Review of a 65-residue minibinder against a bacterial HNH domain-containing protein

The target is an HNH domain-containing protein from bacteria, and the sequence used may be only one domain of it.

Target sequence: MNLTQEQLKQIWFKAKNAGAENDRNGFRKDKYGAWIKWSDYGNRNSQYGWEVDHIIATANGGSDTMSNLCPLHWKNNASKSGSRFL

Starting minibinder: SEEDEAEAKFYSQLMKIQEENLAAGGSLYTDEELDAIGDRGEKMSPAEKKAYAKQLKEELKRRLA

In silico complex, binder last:
Amino acid sequence: MNLTQEQLKQIWFKAKNAGAENDRNGFRKDKYGAWIKWSDYGNRNSQYGWEVDHIIATANGGSDTMSNLCPLHWKNNASKSGSRFL
Amino acid sequence: SEEDEAEAKFYSQLMKIQEENLAAGGSLYTDEELDAIGDRGEKMSPAEKKAYAKQLKEELKRRLA
């Protein structure tokens, strides 16, 4: 899956707002409440690293359209169990 | 594709709304409003997203006036 910077920014804006000041500083929350930082995209060495995930998995027929993509903290993206990083 | 273009219109308009709200110090929309716009638009068909983007553009204009 190839994402442009504009597409990546559009996905980022799906993350939950945590106020204008945090947004200005490049912080939002994933859908599970974990803090993510815009500049830390793809960085699994950051406590704020985040990745793009499919809402409906590709294996279950999920598409690569923007409506099926969401931002997740890398620990939440890596987990297949019910455990969530918060 | 036509679907891709409709997706792009909606998400580009959502991005613009959030950028304008940030420039205004968060005074144009609440966090809850922004989340609701995103959640609602995500569930829409491509044709609905395109129409919603137009509606959102007009509402942003009103809030900036």

Every structure and binding effect described here was computed by a model; none was measured in a laboratory.

The first design carried three replacements: Met15Glu and Leu22Tyr in the binder's helix 1, and Asp31Asn in its helix 2. The model had found no dependable way to dock the starting minibinder, so the old residues had no contacts that could be named. Per the model, binding after these replacements, relative to the starting design, moved downward. The starting design therefore stayed the incumbent. The new side chains had no trustworthy placement either, so contacts cannot explain the result.

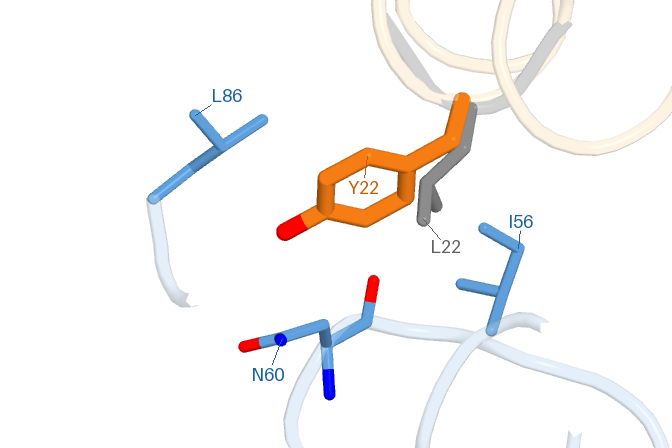
Leu22Tyr in close-up, with the old side chain gray, the new one orange and target residues Ile56, Asn60 and Leu86 blue; the old binder is laid onto the new pose. Only one of the repeated predictions is pictured each time, with dashes for its possible hydrogen bonds; the text counts only contacts that most of the models share.

The next design combined Glu7Gln and Leu22Lys, both in helix 1 and both starting from residues with no reliable contacts. Scoring the pair suggested poorer binding to the target, and the incumbent was kept. Glu7Gln removed a negative charge and Leu22Lys exchanged a greasy side chain for a positive one, but with docking still unresolved, neither change can be tied to the outcome.

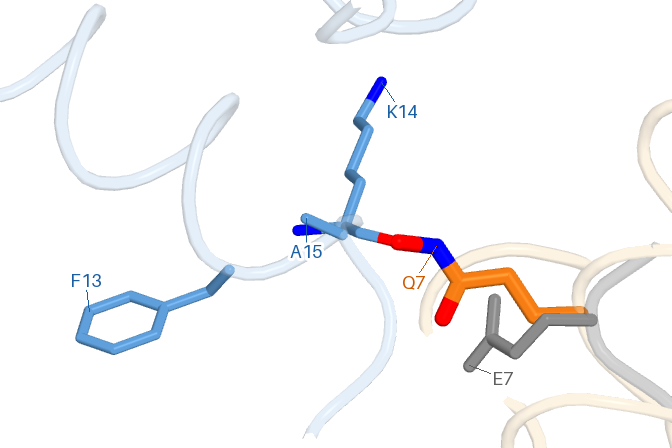
Glu7Gln in close-up beside target residues Phe13, Lys14 and Ala15, with the old binder laid onto the new pose.

Gln18Phe in helix 1 was then paired with Asp35Asn in helix 2, again with no dependable earlier contacts. Owing to these two replacements, the predicted complex strengthened, and the design became the incumbent. A usable pose now appeared. Phe18 lay against the target's Phe13, Asn17 and Arg28, while the side chain of Asn35 hydrogen-bonded to the backbone of the target's Asn17 and rested against that residue. An aromatic ring meeting Phe13 is a plausible source of the gain, though the two changes were not separated.

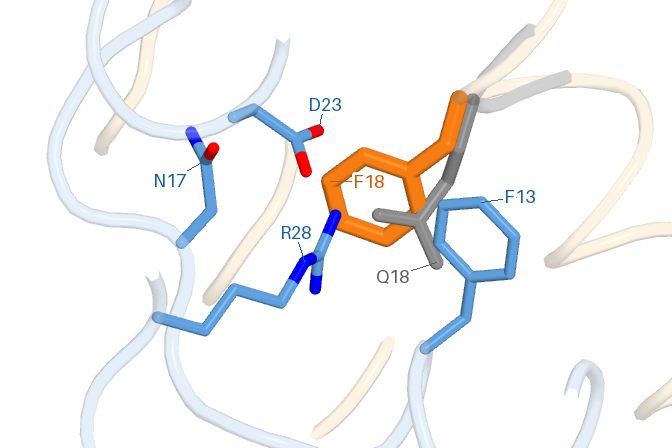
Gln18Phe in close-up beside target residues Phe13, Asn17, Asp23 and Arg28.

Three helix 1 replacements followed: Glu7Asp, Phe18Leu and Glu19Pro. Glu7 had hydrogen-bonded to the target's Ser67, Phe18 held the contacts just described, and Glu19 only grazed the target's Phe13. Predicted outcome of the three together: the complex with the target was strongly destabilized, so the incumbent remained. The model no longer gave a credible docking. Proline is a poor fit inside a helix, and leucine lacks the aromatic ring of Phe18; either may have contributed.

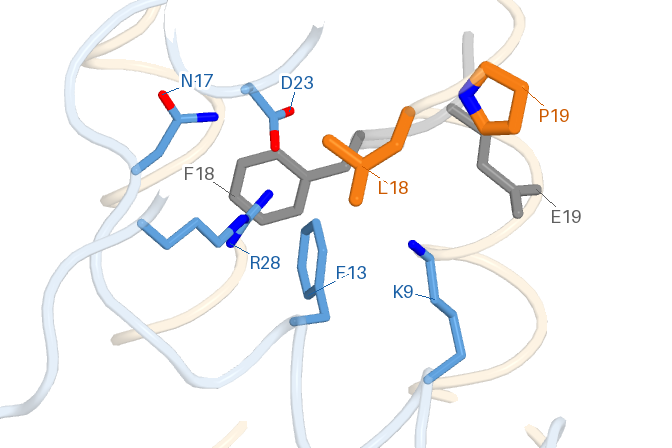
Phe18Leu and Glu19Pro in close-up beside target residues Lys9, Phe13, Asn17, Asp23 and Arg28.

The following design joined Met15Glu, Phe18His and Leu22Val, all in helix 1. Met15 had rested on the target's Lys9, Gln10 and Phe13, Phe18 on Phe13, Asn17 and Arg28, and Leu22 on Asp23 and Arg24. Per the model, binding after these replacements, relative to the incumbent, moved upward, and all three were carried forward. Glu15 kept Lys9 and Phe13, His18 kept its predecessor's neighbors and added hydrogen bonds to Asp23 and Arg28, and Val22 held the same two residues as before. Elsewhere, Glu7 gained a salt bridge with the target's Lys14. Glu15 beside Lys9 suggests a favorable match of charge, but the individual effects are unknown.

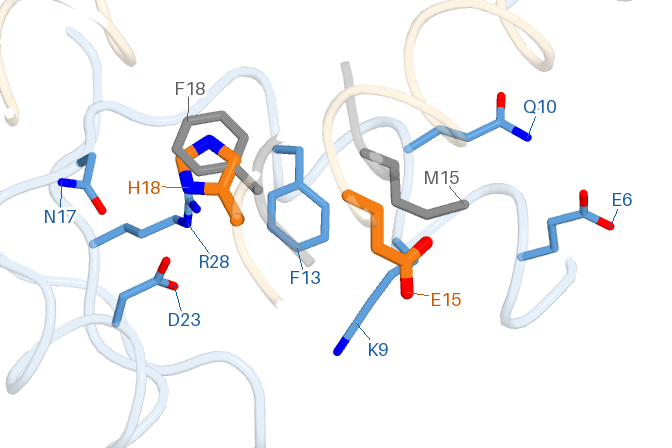
Phe18His and Met15Glu in close-up beside target residues Glu6, Lys9, Gln10, Phe13, Asn17, Asp23 and Arg28.

Asp4Ser and Glu15Asp in helix 1 were next combined with Leu34Ala in helix 2. Asp4 had used its side chain to hydrogen-bond to the backbone of the target's Met66, Glu15 had touched Lys9 and Phe13, and Leu34 had covered Asn17. Scoring the trio suggested far poorer binding to the target, and none was kept. No reliable pose survived. All three new side chains are smaller, so lost reach is a reasonable suspicion, without showing which loss mattered most.

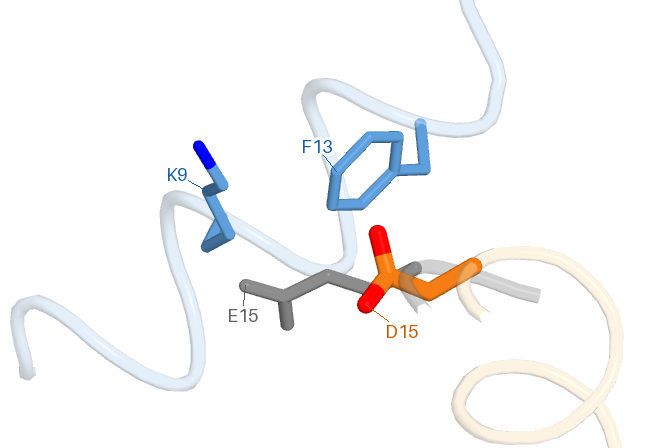
Glu15Asp in close-up beside target residues Lys9 and Phe13.

Glu7Arg in helix 1 was tried with Lys49Ile in helix 3. Glu7 had formed a salt bridge with the target's Lys14, lain against Met66 and Ser67, and hydrogen-bonded to Ser67's backbone; Lys49 had made only a marginal approach to Ser67. Owing to this pair, the predicted complex weakened greatly, leaving the incumbent in place. Neither new residue held a lasting contact. Arg7 would put a positive charge near Lys14, where repulsion is likely.

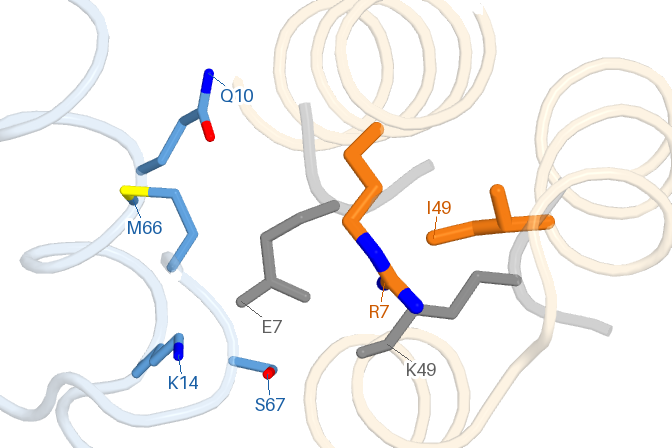
Glu7Arg and Lys49Ile in close-up beside target residues Gln10, Lys14, Met66 and Ser67.

Tyr11Leu and Asn21Leu, both in helix 1, came next. Tyr11 had lain across the target's Gln10, Phe13 and Lys14, while Asn21 had little more than a glancing contact with Ala20. Predicted outcome of the pair: the complex with the target was strongly destabilized, and the incumbent stood. Docking was no longer resolved. Losing the broad aromatic side chain of Tyr11 is the likelier problem, given how little Asn21 had touched.

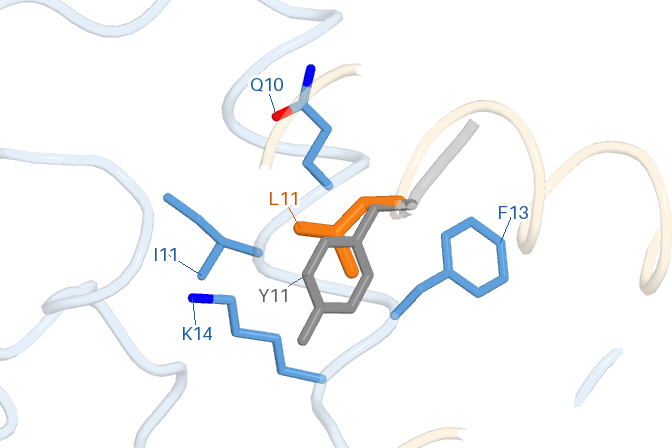
Tyr11Leu in close-up beside target residues Gln10, Ile11, Phe13 and Lys14, with the variant laid onto the earlier design's pose.

Glu7Asn was then joined by Ala8Lys, its neighbor in helix 1. Glu7 still had its salt bridge to Lys14 and its contacts with Met66 and Ser67; Ala8 had scarcely met the target's Gln10. Per the model, binding after this pair, relative to the incumbent, moved downward, so both were dropped. Asn7 kept only Met66, and Lys8 reached the target's Glu6. The binder's Glu42 picked up a salt bridge with Lys14, which evidently did not make up the difference. The missing charge at position 7 may be part of the reason.

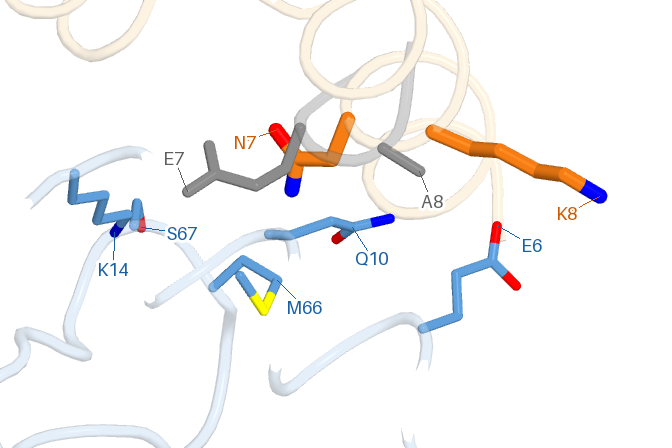
Glu7Asn and Ala8Lys in close-up beside target residues Glu6, Gln10, Lys14, Met66 and Ser67.

Val22Ala in helix 1 was grouped with Asp31Lys and Asn35Tyr in helix 2. Val22 had touched the target's Asp23 and Arg24. Asp31 had hydrogen-bonded to Asn17 and to the backbone of Gly19, and Asn35 had lain on Lys16 and Asn17 while hydrogen-bonding to Asn17's backbone. Scoring the group suggested far poorer binding to the target, and the incumbent was retained. The docking was lost. Lysine and tyrosine are both bulkier than the residues they replaced, which may not suit this close-fitting polar patch.

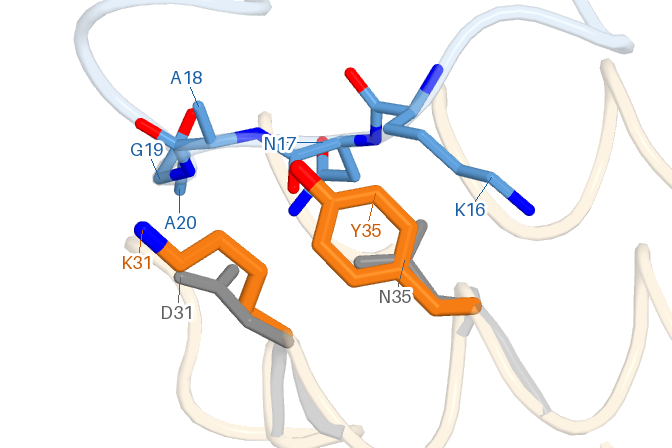
Asn35Tyr and Asp31Lys in close-up beside target residues Lys16, Asn17, Ala18, Gly19 and Ala20, with the variant laid onto the earlier design's pose.

Another design held Glu7Met and Tyr11Phe in helix 1 and Asp39Ser in helix 2. Glu7 had its Lys14, Met66 and Ser67 contacts, Tyr11 lay on Gln10, Phe13 and Lys14, and Asp39 formed a salt bridge with the target's Lys16. Owing to the three replacements, the predicted complex weakened greatly, and the incumbent did not change. Met7 kept Met66 alone, Phe11 kept Gln10 alone, and Ser39 held nothing steadily. Two acidic partners for target lysines had gone, a likely cost.

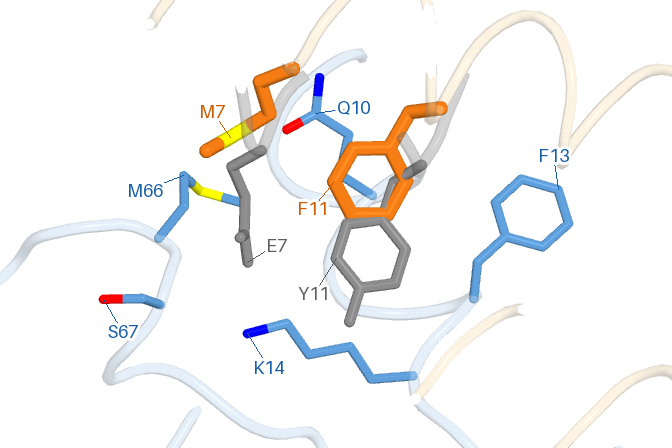
Tyr11Phe and Glu7Met in close-up beside target residues Gln10, Phe13, Lys14, Met66 and Ser67.

Helix 2 alone was altered next, through Asp31Lys, Leu34Ser and Asp39Ser. The old residues had supplied hydrogen bonds to Asn17 and to Gly19's backbone, cover over Asn17, and the salt bridge with Lys16, respectively. Predicted outcome of the three: the complex with the target was strongly destabilized, so none was adopted. No believable pose remained. Removing two negative charges and a greasy side chain from one helix face probably stripped away much of its hold.

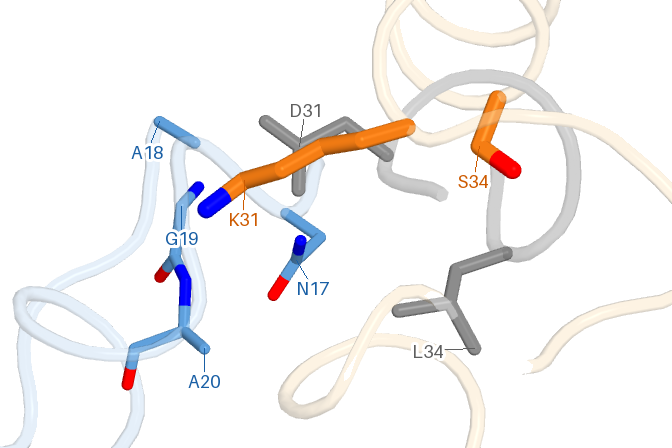
Asp31Lys and Leu34Ser in close-up beside target residues Asn17, Ala18, Gly19 and Ala20, with the variant laid onto the earlier design's pose.

Asp4Pro in helix 1 was paired with the milder Asp31Asn in helix 2. Asp4 had hydrogen-bonded to Met66's backbone, and Asp31 to Asn17 and Gly19's backbone. Per the model, binding after the pair, relative to the incumbent, moved sharply downward, and the incumbent stayed. The binder shifted on the target: Pro4 held nothing steadily, Asn31 only skimmed residues 17 to 20, and Glu7 lost its contacts. Proline cannot replace the hydrogen-bonding side chain of Asp4, which may have helped loosen that end.

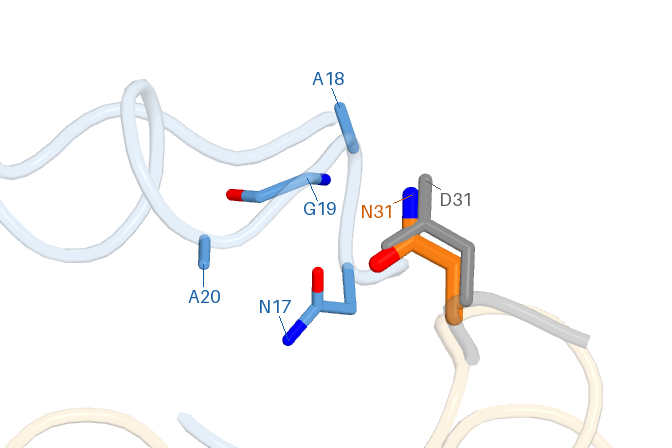
Asp31Asn in close-up beside target residues Asn17, Ala18, Gly19 and Ala20.

Tyr11Phe returned, this time with Glu42Leu in helix 2. Tyr11 had covered Gln10, Phe13 and Lys14; Glu42 had just brushed the target's Ile55. Scoring the pair suggested far poorer binding to the target, and the incumbent held. No dependable docking was found. Phe11 differs from tyrosine only by the missing hydroxyl, so that polar group may matter, but Glu42Leu also removed a charge.

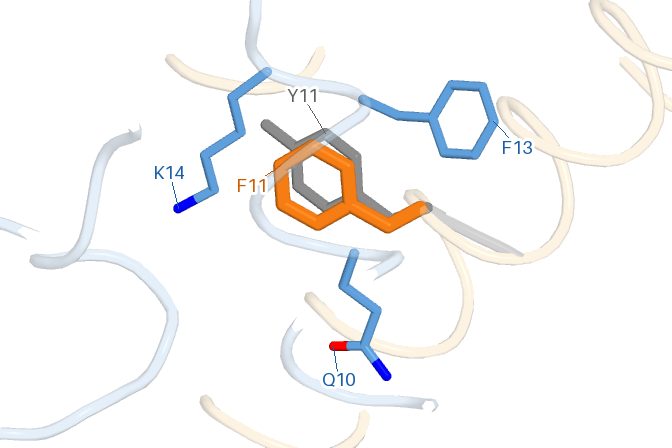
Tyr11Phe in close-up beside target residues Gln10, Phe13 and Lys14, with the variant laid onto the earlier design's pose.

Glu7His and Asn21Gln, both in helix 1, formed the following design. Glu7 had its salt bridge with Lys14 and its Met66 and Ser67 contacts, and Asn21 lay at the edge of Ala20. Owing to this pair, the predicted complex weakened greatly, and neither replacement was kept. The pose dissolved. Histidine cannot offer Lys14 the negative charge that glutamate did, a probable contributor.

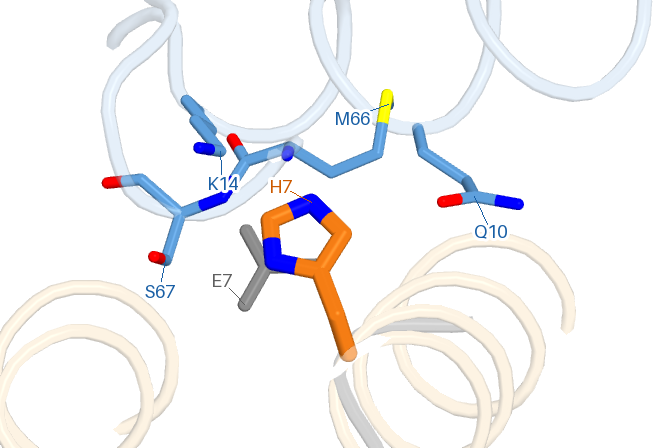
Glu7His in close-up beside target residues Gln10, Lys14, Met66 and Ser67, with the variant laid onto the earlier design's pose.

Glu7Asp was then combined with His18Phe, both in helix 1. Glu7 had the contacts already described, while His18 lay on Phe13, Asn17 and Arg28 and hydrogen-bonded to Asp23 and Arg28. Predicted outcome of the pair: the complex with the target was strongly stabilized, and the design became the incumbent. Asp7 kept Met66 but lost the salt bridge with Lys14, and Phe18 kept Phe13 and Arg28 without the hydrogen bonds. Val22 also reached Ala20, and Asn35 gained a hydrogen bond to Asn17. An aromatic ring on Phe13 may suit this spot, but the contact changes do not fully explain so large a gain.

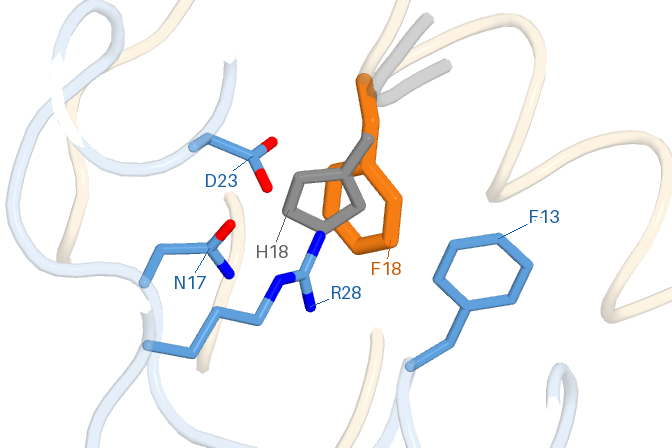
His18Phe in close-up beside target residues Phe13, Asn17, Asp23 and Arg28.

That last design was the best overall, predicted to bind far better than the starting minibinder. It differs from the start by Glu7Asp, Met15Glu, Gln18Phe, Leu22Val and Asp35Asn.

Best design: SEEDEADAKFYSQLEKIFEENVAAGGSLYTDEELNAIGDRGEKMSPAEKKAYAKQLKEELKRRLA

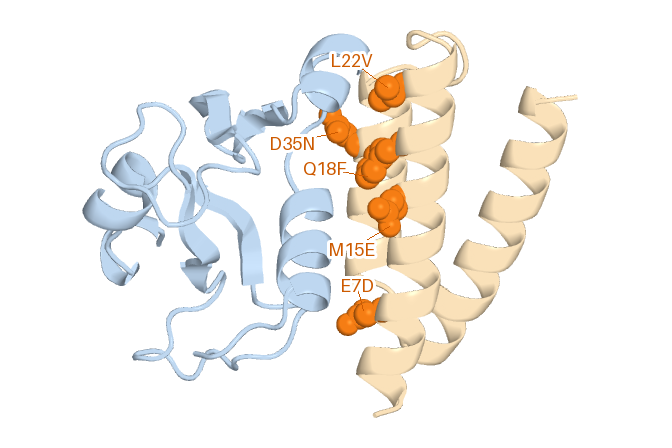
The whole complex of the best design, with the target pale blue, the binder pale orange and the side chains that differ from the start shown as orange spheres.

For this target, the predictions favor a binder that lays helix 1 along the target's helical surface around Gln10, Phe13, Asp23 and Arg24, and helix 2 over the loop from Lys16 to Gly19. Position 18 wants an aromatic side chain: phenylalanine served in two improved designs and histidine in one, while leucine appeared only in a much poorer combination. Tyrosine is the safe choice at 11, since leucine and phenylalanine both came with large losses. Valine at 22 sits well by Ala20, Asp23 and Arg24.

Position 7 appears to want an acid. Aspartate is in the best design, although it also appeared in a failed combination, and every uncharged or basic substitute tried there scored worse. Glutamate at 15 is favored once the binder is docked, though it did not help the starting design. On helix 2, the predictions support aspartate at 31 and 39, leucine at 34 and asparagine at 35, which together serve Lys16, Asn17 and Gly19.

What to avoid, on this evidence, is positive charge at 7 or 31, loss of the acid at 39, trimming of Leu34, and proline at 4 or 19. Nearly all these replacements were tested in company, so each warning is a sensible default, not an isolated effect.